Side-chain requirements of a minibinder against a sigma-70-like protein

The surface that the binder covers on the sigma-70-like protein of Chitinophaga polysaccharea is built from helices. It presents aromatic and aliphatic side chains interspersed with acidic and other polar groups. All structures and outcomes described here are computed rather than measured, with each effect inferred by comparing predicted interfaces.

The target sequence, which may be one domain of the protein, is: MEHSDLYNEAKLLLQIAAGEEASFSILVDRYWPRVYGHALAYAKSQHTAEEVTQDVFMDLWHNREKLPAIDRWVDMAKARQLKYGN

The starting design is a minibinder of 92 residues: SEEERRRAERRQALPYIGIRIQEFFAENPGGTVKEALEYAVSKYKEKFKAEVPASILEVLKGYLLRLAAREGYSTEGLDEAVEELAEEAAAQ

This is the structural model for those sequences.
């Protein structure tokens, strides 16, 4: 599954870049817990952590055409949380 | 578990509504966050045949206030719109 996940994720990112909302929903389901968990580490409440997580994913969607070219986009998304959380 | 399922449903609702908010502003750059919320909630209700839960509306309110601060959108009427939508959700 790990190597299949890497292939499937690359294809998923291309589908998202093409505007496929169902593909974006899959990405959100897969990664929301990680992004949320990171946000919660410095947010003062679960509510604020959800707001920050929402901001991160909406930023990813807004810039979706660039998503396949971003190496380790999960790490970049976590770094942007610190910017939004400030 | 039931809690995990509710969390999964919530995290699907928020991005869907967020996409509709971005769609609204792409087509209405002079619009307000109140208008964007009403548009997005209307789309959610049509697609999922369900009210947006009050807990999700509160997260959306915070998200929209942050967005408005960054982008310069008007927040006029947002509090009242969220309260009205929450009352509609509670009536279900």
């Amino acid at each position: 599954m790990e190597h299949s996940d890497l292939y499937n994720e690359a294809k998923l990112l291309l589908q998202i870049a093409a505007g496929e909302e169902a593909s974006f929903s899959i990405l959100v389901d897969r990664y929301w817990p990680r992004v949320y968990g990171h946000a919660l580490a410095y947010a003062k409440s679960q509510h604020t952590a959800e707001e920050v997580t929402q901001d991160v994913f909406m930023d990813l969607w807004h810039n979706r055409e660039k998503l396949p070219a971003i190496d380790r986009w999960v790490d970049m998304a976590k770094a942007r949380q610190l910017k939004y959380g400030n | 578990s039931e809690e995990e399922r509710r969390r999964a449903e919530r995290r699907q609702a928020l991005p869907y509504i967020g996409i509709r908010i971005q769609e609204f502003f792409a087509e209405n750059p002079g619009g307000t966050v109140k208008e964007a919320l009403e548009y997005a909630v209307s789309k959610y209700k049509e697609k999922f045949k369900a009210e947006v839960p009050a807990s999700i509306l509160e997260v959306l309110k915070g998200y929209l206030l942050r967005l408005a601060a960054r982008e310069g959108y008007s927040t006029e009427g947002l509090d009242e719109a969220v309260e009205e939508l929450a009352e509609e959700a509670a009536a279900q």

This design meets the target through its first and third helices. On helix 1, Leu14, Pro15 and Ile19 lie against target residues that include Phe24, Val28, Trp32 and Trp61, while Arg10, Arg11 and Arg20 form salt bridges with the target's Glu50, Asp29 and Glu21, respectively. On helix 3, Val59 and Tyr63 cover the target between His47 and Met58, and Arg66 and Arg70 reach its Tyr84. Every substitution is made in the binder, and each variant is built on and compared with the current lead, the best design up to that point.

The Arg7Phe variant is predicted to perform on a par with the starting design. Arg7, on helix 1, has no stable partner, whereas the phenylalanine rests against target Tyr36. This aromatic contact appears to add little by itself, and the substitution is not retained.

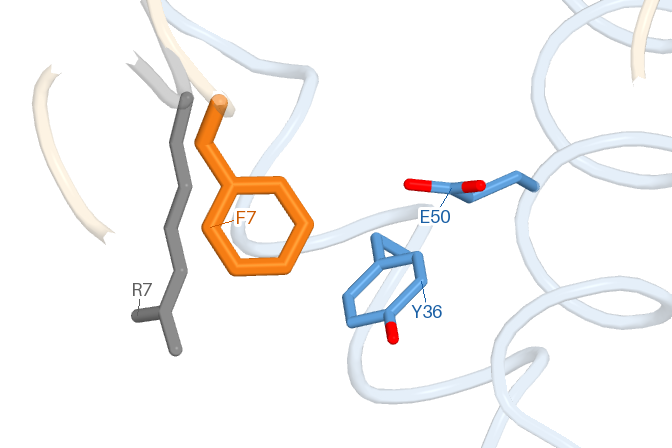
Arg7Phe is shown with the old side chain in gray, the new one in orange, and target Tyr36 and Glu50 in blue. Each close-up shows one of several predicted models, with close polar atoms joined by dashes; some don't hold up in repeat predictions, and the text doesn't count them.

With Ile19Val, predicted binding worsens, and isoleucine stays. Both side chains contact target Glu21, Phe24 and Trp61 from helix 1, but valine is one carbon smaller and may fill this largely aromatic site less well. A hydrogen bond from the backbone of binder Glu58 to target His47 also disappears.

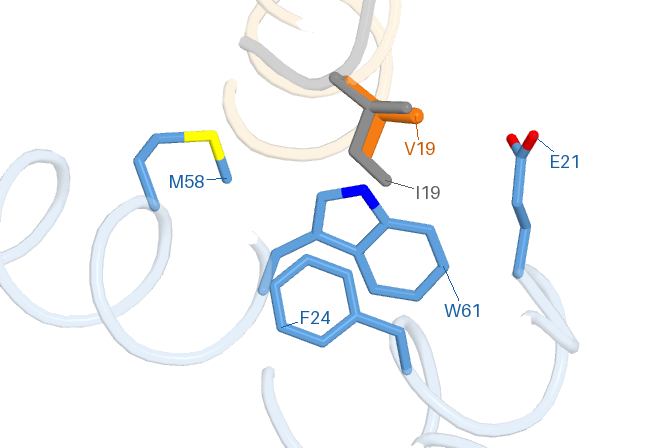
Ile19Val is shown with target Glu21, Phe24, Met58 and Trp61.

Modelled binding under Glu58Asp and Arg66Phe, both on helix 3, is impaired. Asp58 only grazes target His47, without the earlier backbone hydrogen bond. Phe66 lies against target Asp55 and Tyr84 but cannot donate the hydrogen bond that arginine makes to the Tyr84 backbone, and binder Arg70 loses its packing on that tyrosine. The lost polar contacts are a plausible cause, although neither substitution can be singled out.

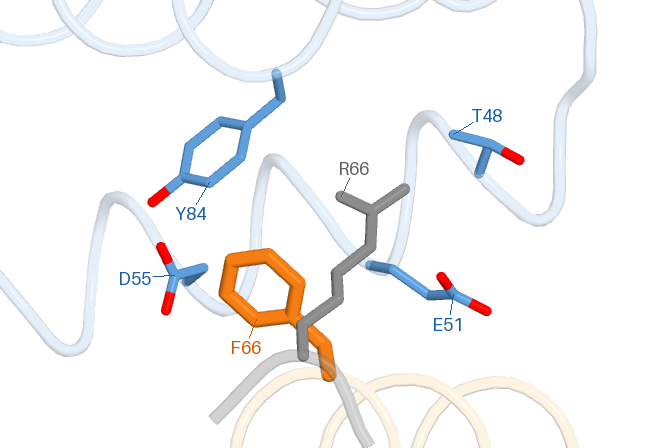
Arg66Phe is shown with target Thr48, Glu51, Asp55 and Tyr84.

When Gln12Phe is combined with Arg70Gln, predicted binding suffers. Gln12, on helix 1, hydrogen-bonds to the side chain and backbone of target Ser25, while Arg70, on helix 3, pairs with target Asp55 and rests on Tyr84. Neither replacement finds a lasting contact, so either loss could account for the decline, and the starting design remains the current lead.

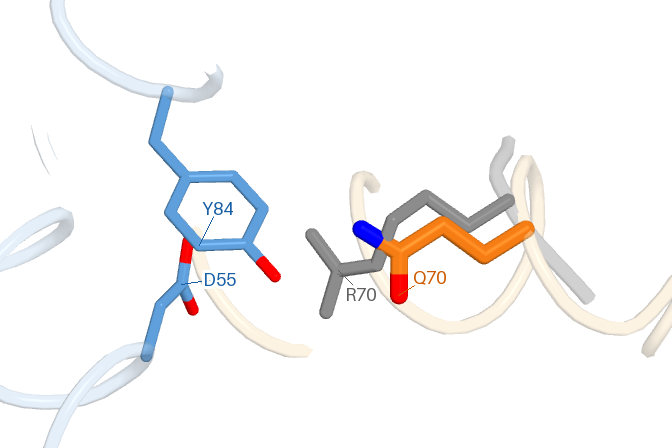
Arg70Gln is shown with target Asp55 and Tyr84.

Glu23Asn is predicted to render the binder more potent at binding the target, and this variant becomes the current lead. Glu23, on helix 1, makes no consistent contact, and asparagine only brushes target Glu21. The backbone hydrogen bond from binder Glu58 to target His47 is lost, so direct contacts do not explain the gain. One possibility is that removing a negative charge near target Glu21 relieves repulsion, which can act without the groups touching.

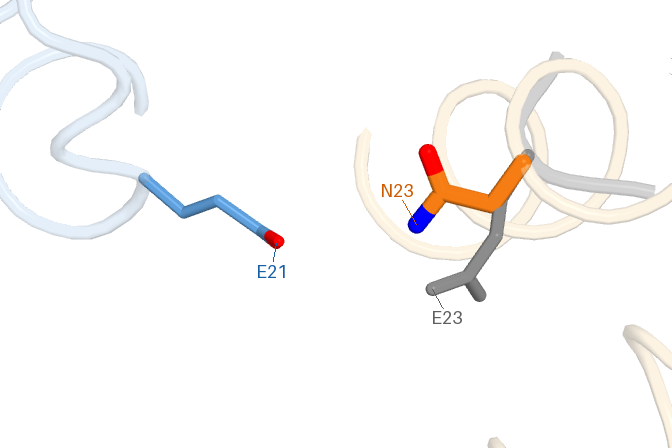
Glu23Asn is shown with target Glu21.

The Gly18Arg and Val59Arg substitutions severely compromise predicted affinity. In the current lead, Gly18 on helix 1 lightly touches target Gln54 and Met58, and Val59 on helix 3 sits against target Glu50 and Glu51. The variant cannot be placed on the target with confidence, so its contacts are unknown. Two long, charged side chains may simply not fit here, despite the nearby acids.

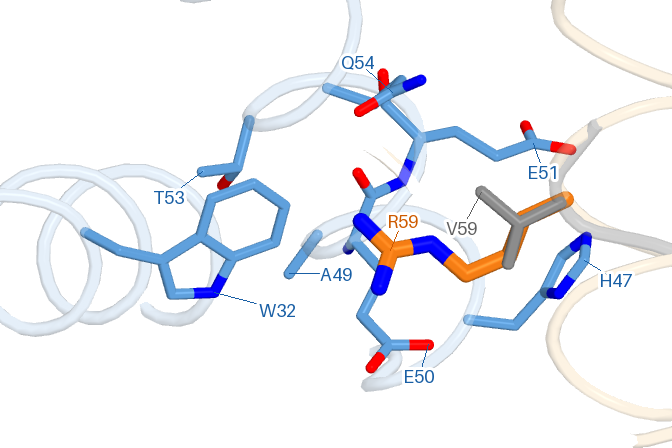
Val59Arg, with the variant laid onto the earlier design's pose, is shown among target residues including His47, Glu50, Glu51 and Gln54.

Against the target, the form carrying Gly18Ser and Glu58Ser is predicted to perform worse than the current lead. Ser18 gains a hydrogen bond to target Gln54 and contact with Met58, while position 58 stays at the fringe of target His47 and Glu51. Binder Leu14, however, loses its packing on target Trp32 and its backbone hydrogen bond to Gln54. Even a small side chain at position 18 may displace more useful contacts than it makes, although Ser58 could share the responsibility.

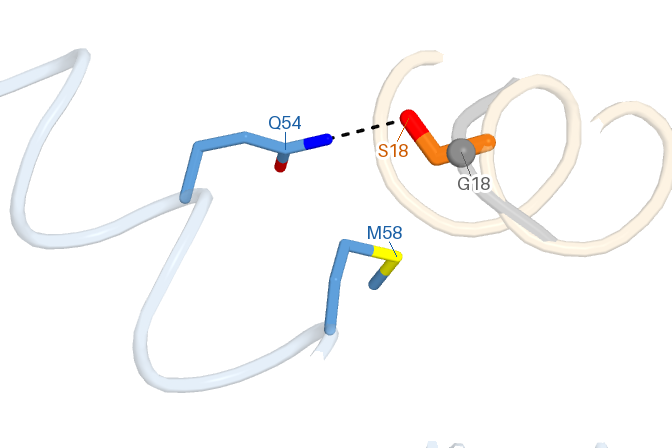
Gly18Ser is shown with target Gln54 and Met58.

With Gly18Trp and Arg70Tyr, computed binding worsens greatly. The tryptophan reaches target Gln54, Phe57 and Met58, and Tyr70 gives up the arginine's faint contact with target Asp59 and Tyr84. Binder Pro15 and Gln22 gain packing, but Leu14 again loses its hold on target Trp32 and Gln54, and binder Arg10 loses its salt bridge to Glu50. The recurrence suggests that a side chain at position 18 disturbs the seating of helix 1, and the glycine is kept.

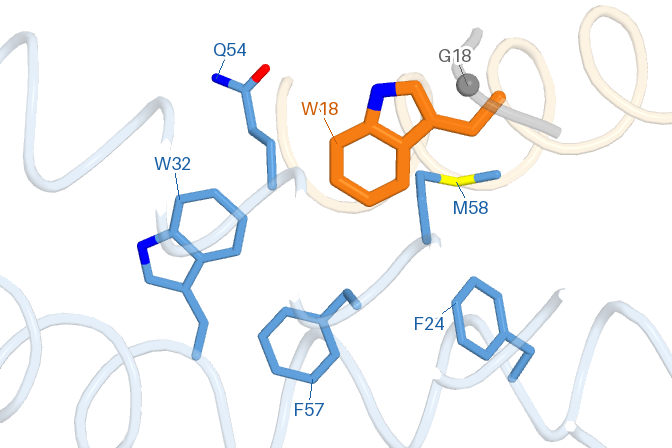
Gly18Trp is shown with target Phe24, Trp32, Gln54, Phe57 and Met58.

Predicted binding under Glu58Lys is preserved. The lysine lies against target His47, which the glutamate only skims. Tolerance of a charge reversal suggests that this edge of helix 3 does not require an acid, but the current lead is unchanged.

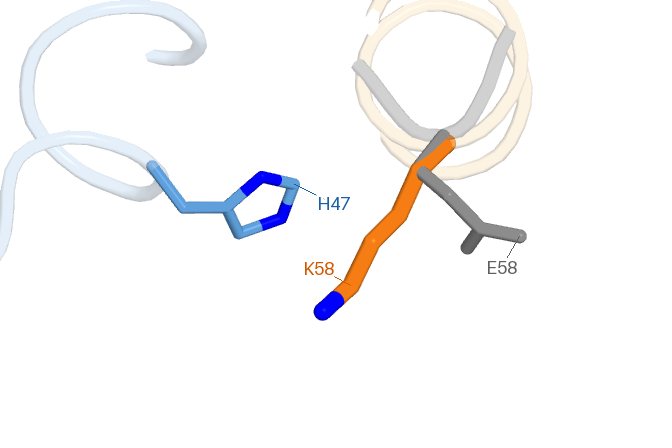
Glu58Lys is shown with target His47.

In the case of Glu58Ala, modelled binding suffers. Alanine, like glutamate, scarcely meets target His47 and Glu51, so the local contacts offer no explanation. Elsewhere, binder Arg11 shifts its packing from target Trp32 to Asp29, and binder Pro15 picks up target Phe24. Since lysine is tolerated, a long polar side chain may matter more at position 58 than the sign of its charge.

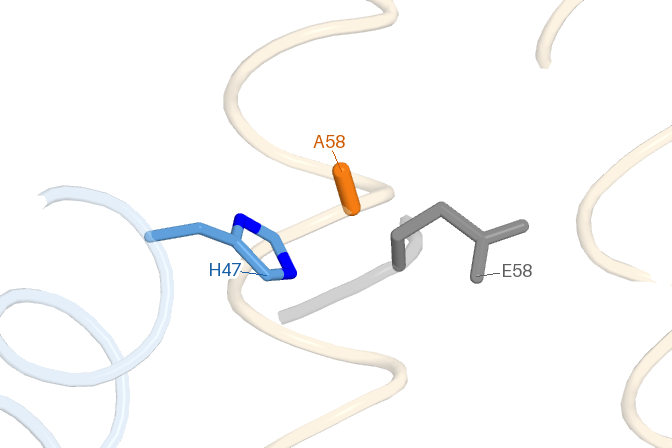
Glu58Ala is shown with target His47.

Together, Arg11Asn and Tyr63Leu are predicted to render the binder far less potent. Arg11, on helix 1, lays its long side chain across target Val28 and Trp32 and forms a salt bridge with Asp29. The shorter, neutral asparagine keeps only Asp29, through packing and a hydrogen bond. On helix 3, Leu63 contacts target Gln54 where tyrosine contacted Met58, and binder Ile19 also parts from target Phe24. Lost nonpolar packing and lost charge pairing may both contribute.

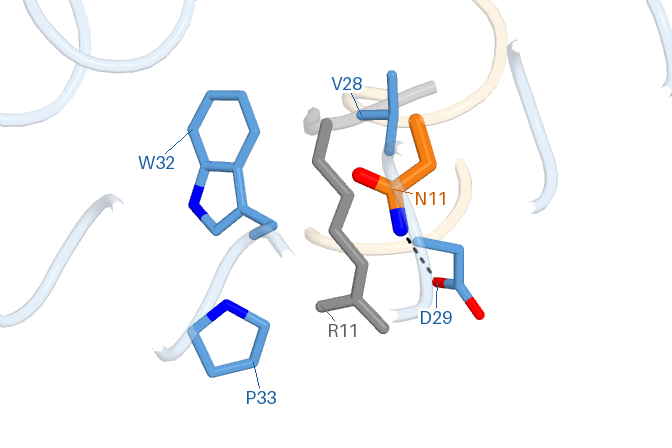
Arg11Asn is shown with target Val28, Asp29, Trp32 and Pro33.

The Arg7Phe and Pro15Val substitutions boost predicted affinity, and both join Asn23 in the current lead. Phe7 settles against target Trp32, Pro33 and Tyr36, where arginine had no firm contact. Val15 keeps the proline's contacts with target Val28 and Trp32 and extends them to Phe24 and Met58. Valine plausibly fills this hydrophobic patch better, and it also restores a backbone amide hydrogen within helix 1. Arg7Phe alone was neutral in the starting design, which points to Val15 or to cooperation between the two.

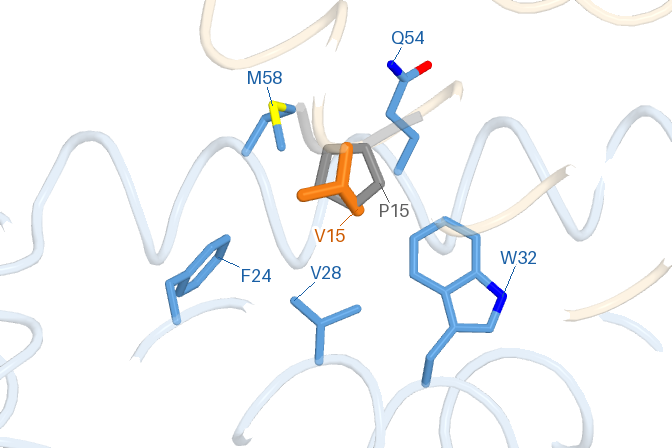
Pro15Val is shown with target Phe24, Val28, Trp32, Gln54 and Met58.

The variant with Phe7Arg and Leu60Val is expected to perform on a par with the current lead, which stays in place. Restoring arginine removes the packing of position 7 on target Trp32, Pro33 and Tyr36, while either residue at position 60, on helix 3, just reaches target Gln54. Phe7 therefore seems dispensable, although Val60 or the regained hydrogen bonds between binder Gln12 and target Ser25 could mask a cost.

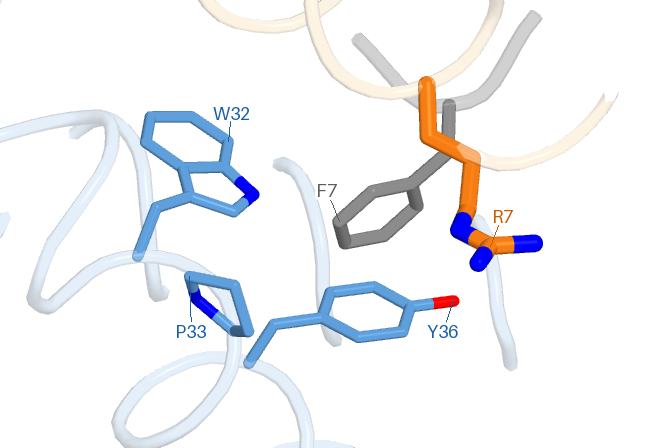
Phe7Arg is shown with target Trp32, Pro33 and Tyr36.

With Val59Ala, predicted binding holds steady, and valine is retained. Its packing against target Glu50 and Glu51 gives way to glancing contact with Glu50 and Gln54. Binder Leu14 loses its interactions with target Trp32 and the Gln54 hydrogen bond, while binder Gln12 gains hydrogen bonds to target Ser25 and Asp29. These changes may offset one another, and they caution against blaming the position 18 results on Leu14 alone.

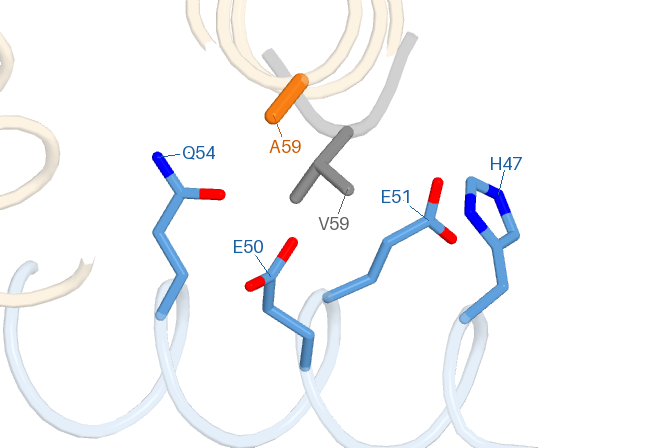
Val59Ala is shown with target His47, Glu50, Glu51 and Gln54.

Computed binding under Tyr63Phe is preserved, and the current lead stands. Both rings rest on target Gln54 and Met58, and binder Ile19 gains contact with that methionine. The tyrosine hydroxyl thus appears to contribute little at this position on helix 3.

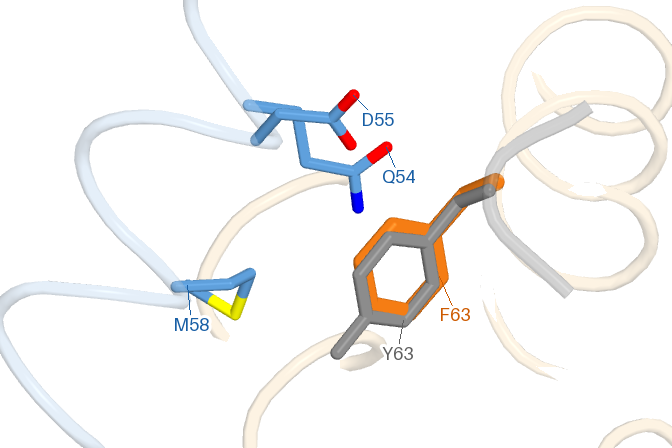
Tyr63Phe is shown with target Gln54, Asp55 and Met58.

When Ile19Val is paired with Leu60Glu, predicted binding is essentially unaffected, and neither is adopted. Val19 keeps the isoleucine's contacts with target Glu21, Phe24 and Trp61, while Glu60 turns a marginal contact with target Gln54 into a hydrogen bond. Because Ile19Val alone was unfavorable, this bond may compensate for it, or the intervening changes to helix 1 may make valine easier to tolerate.

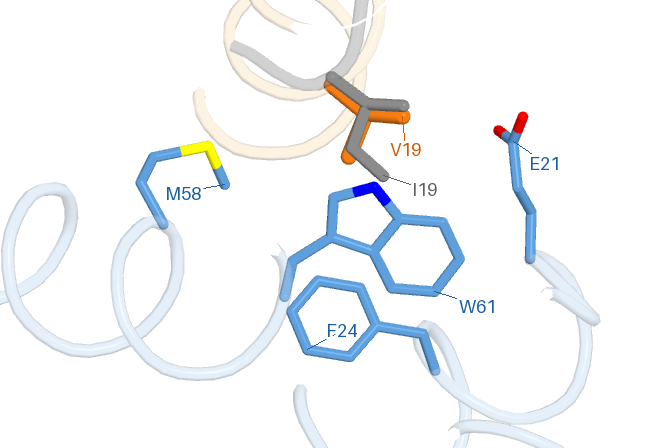
Ile19Val is shown with target Glu21, Phe24, Met58 and Trp61.

Arg10His and Arg11Ile are predicted to render the binder far less potent at binding the target. His10 replaces the salt bridge to target Glu50 with a hydrogen bond. Ile11 contacts target Trp32 and Thr53 but gives up Val28 and the salt bridge to Asp29. Neighboring contacts on helix 1 rearrange, with binder Leu14 leaving target Trp32 and Glu50. Removing two positive charges that face acidic residues is a likely cause, though their separate shares are unresolved.

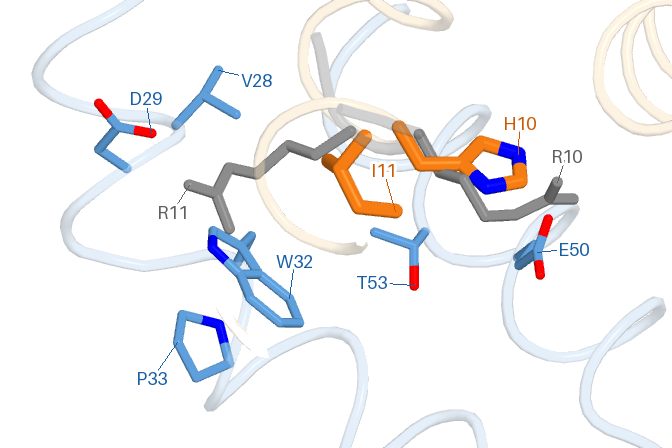
Arg10His and Arg11Ile are shown with target Val28, Asp29, Trp32, Pro33, Glu50 and Thr53.

The best design overall carries Arg7Phe, Pro15Val and Glu23Asn. It is predicted to bind far better than the starting design, and its interface is modelled with confidence.

Its sequence is: SEEERRFAERRQALVYIGIRIQNFFAENPGGTVKEALEYAVSKYKEKFKAEVPASILEVLKGYLLRLAAREGYSTEGLDEAVEELAEEAAAQ

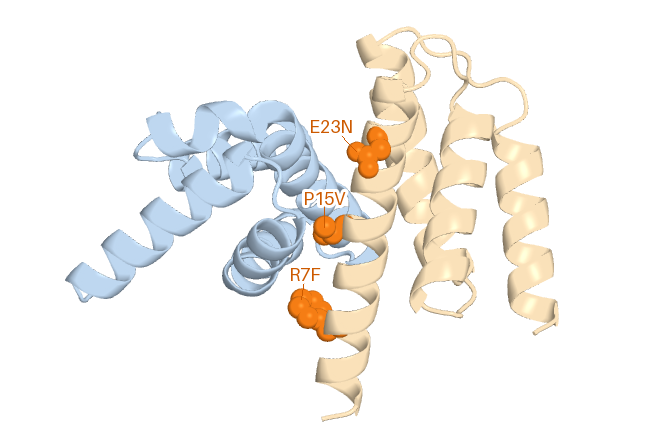
The whole final complex is shown with the target in pale blue, the binder in pale orange, and the side chains that differ from the start as orange spheres.

The predictions favor a binder whose first helix covers the target's Phe24, Val28, Trp32, Met58 and Trp61 with aliphatic side chains, namely leucine at position 14, valine at 15 and isoleucine at 19. Around these, arginines at 10, 11 and 20 pair with target Glu50, Asp29 and Glu21, binder Gln22 hydrogen-bonds to the backbone of target Met58, and neutral asparagine is preferred to glutamate at 23. Phenylalanine at 7 extends the packing but appears optional. On helix 3, position 63 accepts either tyrosine or phenylalanine, 59 accepts valine or alanine, and 58 accepts a long side chain of either charge, while Arg66 forms salt bridges with target Glu51 and Asp55.

The predictions disfavor shortening position 58, replacing the arginines at 10 and 11, and placing a side chain on Gly18, although the last two conclusions rest entirely on paired substitutions. Additional contacts are not enough on this surface, since several variants gain them with no predicted benefit. The favored design broadens its hydrophobic packing while keeping the surrounding salt bridges of helix 1 intact.